A minibinder against a Bsp6I family restriction endonuclease

The surface covered by the binder lay mainly along helices of the target, where nonpolar side chains were bordered by charged ones, and extended onto neighbouring loops and strands. The target was a Bsp6I family restriction endonuclease from the Parcubacteria group, or possibly one domain of it. All structures and binding outcomes described here were computational predictions, and none was measured experimentally.

The target sequence was: MEITEHKTKIFGQDCRVELMHFDKKDGKEWKRIFDIWKELKLGLRRYKSREPNMPEGLSEVAFCLWSGSARYIKIKGVKKGIAGSFDTFDVKKNRAEQIKACSIDDDLTSFGPKSKWDDLYFLDFYNGGKVDGKFDVYLIPNKYIKNQFLNKNERFTDQQDQKRRPRFGIKKEIIAKYQIKPLAKAVKVW

The starting minibinder, of 63 residues, was: MYADAFERLRREGEEAGVADSDLDLVEEFRGYVRDDNGRPLSERILELMLRVGREYLRLVRRR

The binder's third helix ran from target L44 to F22, while its second helix reached target L40, P55 and R71, and the loop between them met target Y47. Every change was made to the binder. Each design was built on and compared with the current lead, initially the starting sequence.

The first design, S to P at position 42 with E to A at position 55, was predicted to help binding and became the current lead. In the loop, proline gave up serine's hydrogen bond to target Y47 but stayed against that residue. On the third helix, alanine kept contact with target I33 while shedding both a salt bridge to R32 and a close approach to the like-charged E29. Relief of that repulsion may have contributed, although this comparison could not separate the changes.

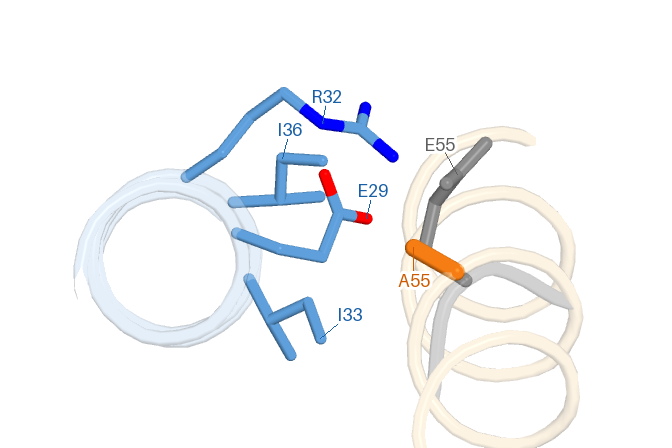
E to A at position 55, with the old side chain gray, the new one orange, and target E29, R32, I33 and I36 blue. In every panel, a dashed line is a polar contact in that particular model; the text counts only contacts that most of the models share.

With A to I at position 55 and V to L at position 60 present, the binder's modelled hold loosened greatly. In the current lead, A55 rested on target I33 and V60 grazed M20 and R71, but the altered binder could not be placed reliably. Crowding by the larger side chains was one possible cause, and neither was kept.

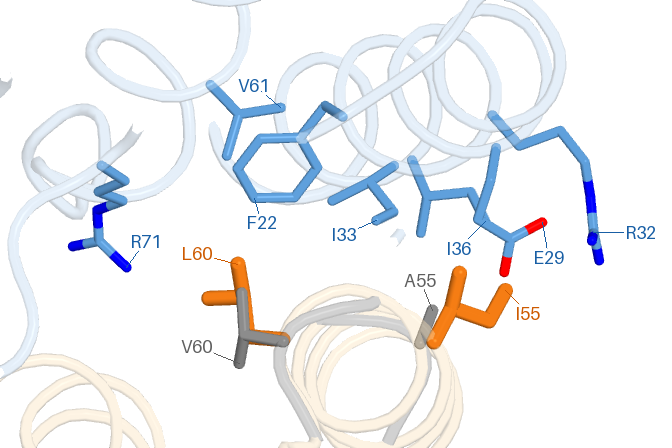
A to I at position 55 and V to L at position 60, among target F22, I33, V61 and R71.

Next considered were Y to E at position 32 and D to L at position 36, which tended to leave predicted binding alone. Glutamate lost tyrosine's contacts with target K48 and P52. Leucine traded aspartate's hydrogen bonds and its salt bridge to target K48 for packing against Y47. These loop interactions therefore appeared replaceable, and the current lead stood.

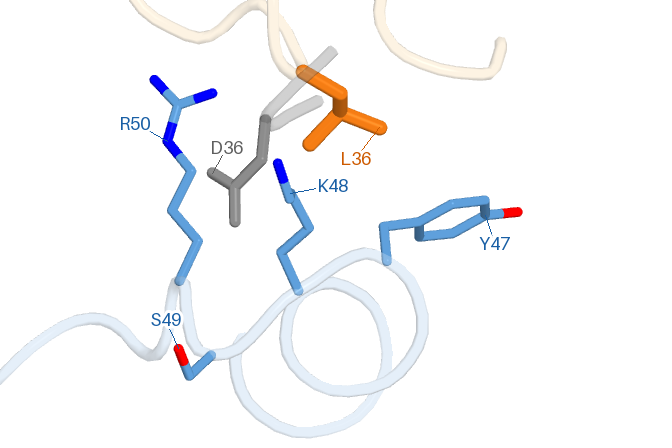
D to L at position 36, beside target Y47, K48, S49 and R50.

The pairing of A to Y at position 55 with L to I at position 59 seemed to hurt predicted binding severely and was dropped. L59 had occupied a largely nonpolar patch formed by target F22, I33 and V61, edged by D26 and E29. No dependable complex emerged, so either tyrosine's bulk or isoleucine's branching near the backbone could have spoiled the fit.

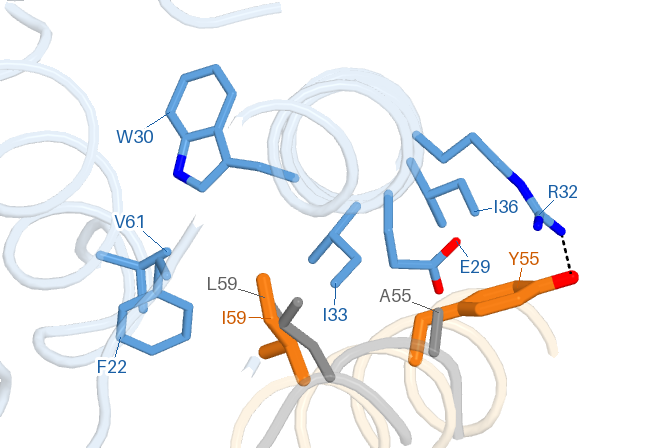
L to I at position 59 and A to Y at position 55, with target F22, W30, I33 and V61.

In our computational screen, L to Q at position 48 with L to S at position 59 was predicted to weaken binding sharply. L48 had lain against target E39 and L40, and L59 in the patch around F22. With both made polar, the binder found no well-defined position, plausibly because its third helix had lost nonpolar anchors. Both leucines were retained.

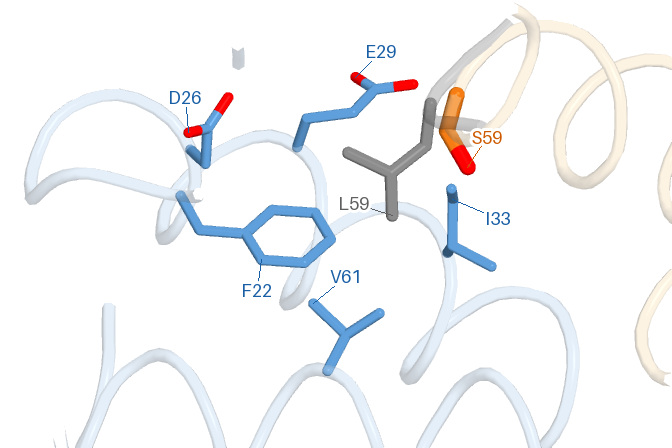
L to S at position 59, with target F22, D26, E29, I33 and V61.

The changes D to N at position 36 and Y to E at position 56 hurt computed binding and were discarded. Asparagine kept only a hydrogen bond to target S49, while glutamate replaced tyrosine's packing on target G57 with a hydrogen bond to its backbone. Other hydrogen bonds formed, but binder D24 neared the like-charged target E56, and binder L41 left target L44. The polar gains apparently did not repay the losses.

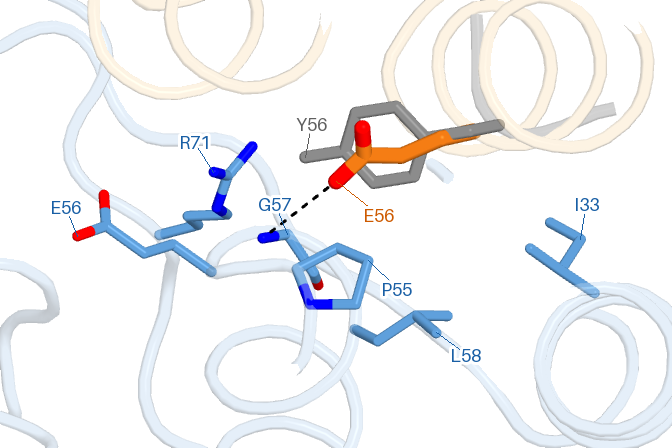
Y to E at position 56, near target I33, P55, E56, G57 and L58.

Once L to K at position 48 and R to G at position 51 were present, the predicted hold became far looser, and the current lead stayed. R51 had only brushed target I36 and E39, whereas L48 sat against E39 and L40. No reliable arrangement was obtained. A charge beside target L40, or glycine's tendency to destabilize helices, might have been responsible.

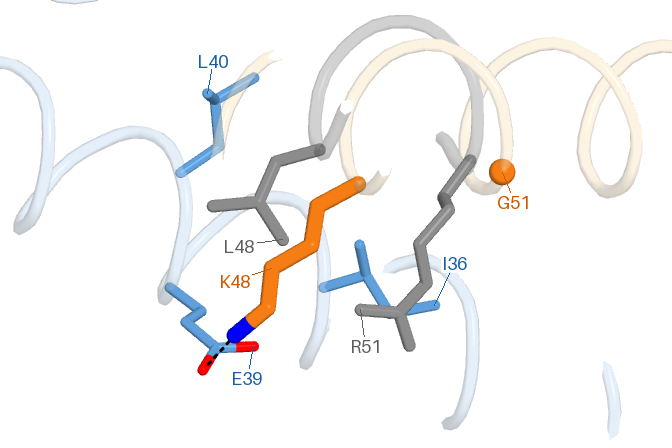
L to K at position 48 and R to G at position 51, opposite target I36, E39 and L40.

Considered alone, the reversal P to S at position 42 worsened predicted binding greatly. Serine regained its hydrogen bond to target Y47, and binder R62 approached the like-charged target K74. This isolated proline as valuable, at least alongside A55, and it was kept. A nonpolar side chain may have suited Y47 better than a hydroxyl, or restrained the loop more.

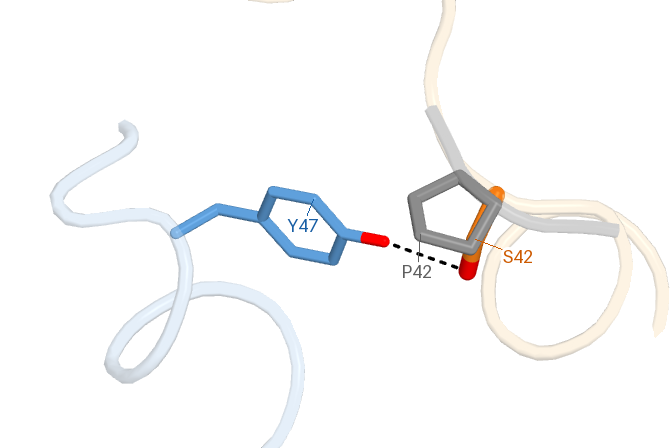
P to S at position 42, beside target Y47.

Combining L to P at position 25 with L to A at position 59 seemed to do great harm to modelled binding. L25 had touched target P55, and L59 the patch around F22, but the new binder had no trustworthy placement and was set aside. Proline could have distorted the second helix, and alanine was probably too short to stand in for leucine.

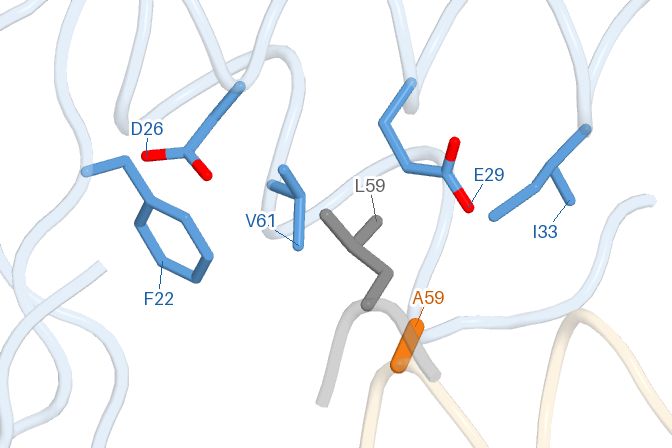
L to A at position 59, with target F22, D26, E29, I33 and V61.

In the screen, R to E at position 58 with R to M at position 62 was predicted to weaken binding substantially, so both arginines remained. Neither residue at position 58 made a stable contact. Near the binder's C terminus, methionine touched target I3 and I73 but lost arginine's salt bridge to E18. That loss was a plausible cause, as was added negative charge near target E29.

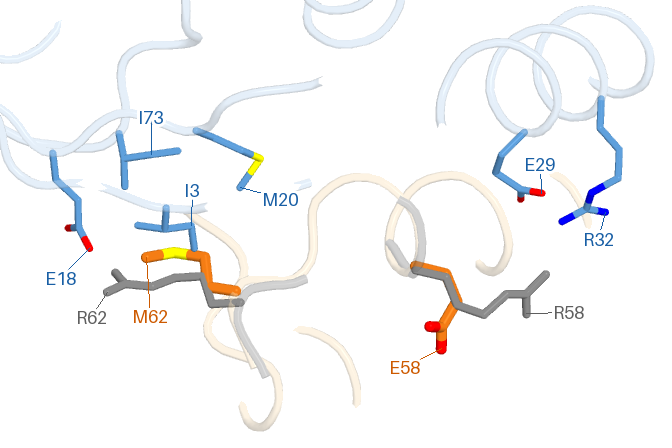
R to M at position 62 and R to E at position 58, with target I3, E18, E29, R32 and I73.

The change Y to I at position 32 helped predicted binding and entered the current lead. Tyrosine had touched target K48 and P52, whereas isoleucine touched only P52, and binder R51 regained contact with target I36. A compact nonpolar residue may have let the binder settle better, although the contacts did not clearly explain the gain.

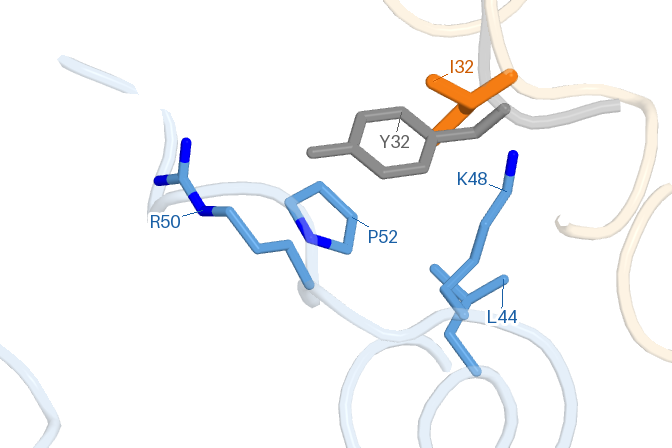
Y to I at position 32, near target L44, K48, R50 and P52.

With L to V at position 25 and P to V at position 42 in place, the modelled hold stayed about the same, and neither was adopted. V25 scarcely reached target P55, while V42 preserved packing against Y47, consistent with a nonpolar preference there. Binder E28 gained hydrogen bonds to target N53, perhaps offsetting loop contacts lost at target Y47 and K48.

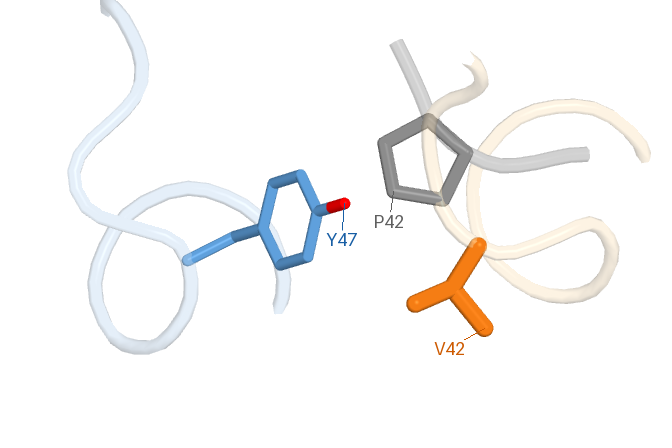
P to V at position 42, beside target Y47.

We then considered I to E at position 32 with L to Y at position 48, which made predicted binding much worse and was not carried forward. Glutamate left target P52 and only skirted S49 and R50. Tyrosine still met target E39 and L40, but binder F29 shifted from L40 to P55. The larger ring may have displaced it, although removal of the favorable isoleucine could also have mattered.

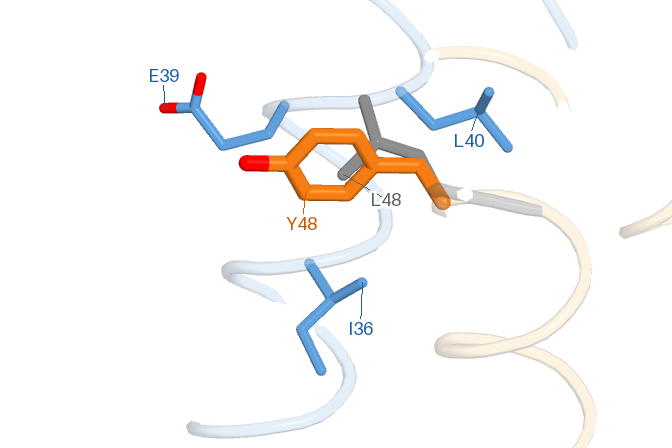
L to Y at position 48, opposite target I36, E39 and L40.

Together, D to E at position 36 and M to A at position 49 seemed to do little to computed binding, leaving the current lead in place. Glutamate lost aspartate's interactions with target Y47, K48 and S49, again suggesting that they were dispensable. Alanine still reached target L40, so methionine's length was apparently not essential.

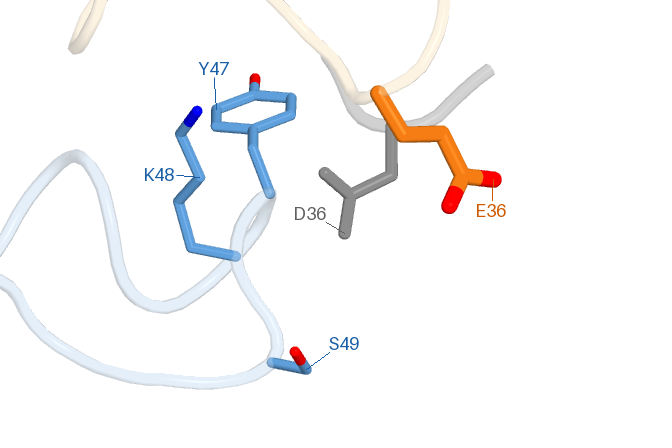
D to E at position 36, beside target Y47, K48 and S49.

In our screen, M to S at position 1 with V to M at position 60 was predicted to strengthen binding, and both were kept. Position 1 made no lasting target contact in either form. Where valine had only grazed the surface, the longer, flexible methionine lay against target G57, V61 and R71, although binder I32 lost contact with target P52. The added packing was the likelier explanation, but it was not tested alone.

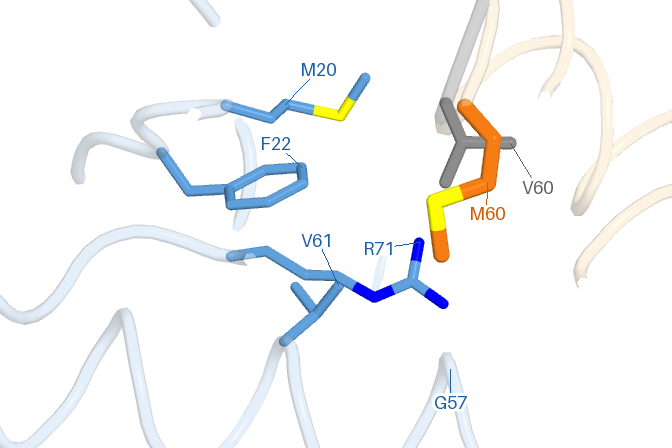
V to M at position 60, with target M20, F22, G57, V61 and R71.

This design was the best overall and was predicted to bind far better than the start. It carried S1, I32, P42, A55 and M60.

Its sequence was: SYADAFERLRREGEEAGVADSDLDLVEEFRGIVRDDNGRPLPERILELMLRVGRAYLRLMRRR

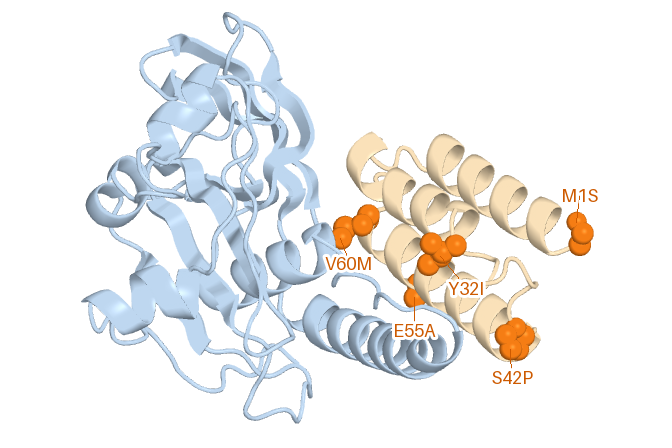
The final complex, with the target pale blue, the binder pale orange and side chains differing from the start as orange spheres.

The predictions favored a nonpolar face on the binder's third helix: I45 and L48 over target L44 and L40, V52 against I36 and W37, small A55 against I33, aromatic Y56 over G57, L59 beside F22, and long M60 reaching V61. In the loop they favored proline or possibly valine at position 42 against target Y47, and isoleucine at 32, while positions 36 and 49 appeared more tolerant. Salt bridges from binder D22 to target R71 and from binder R62 to target E18 bordered this core.

The predictions disfavored serine at position 42. They also went against designs that replaced L48 or L59, enlarged A55, made position 56 acidic or removed the arginines at 58 and 62, although those warnings all came from paired changes. In general, well-fitted nonpolar side chains were favored over additional hydrogen bonds.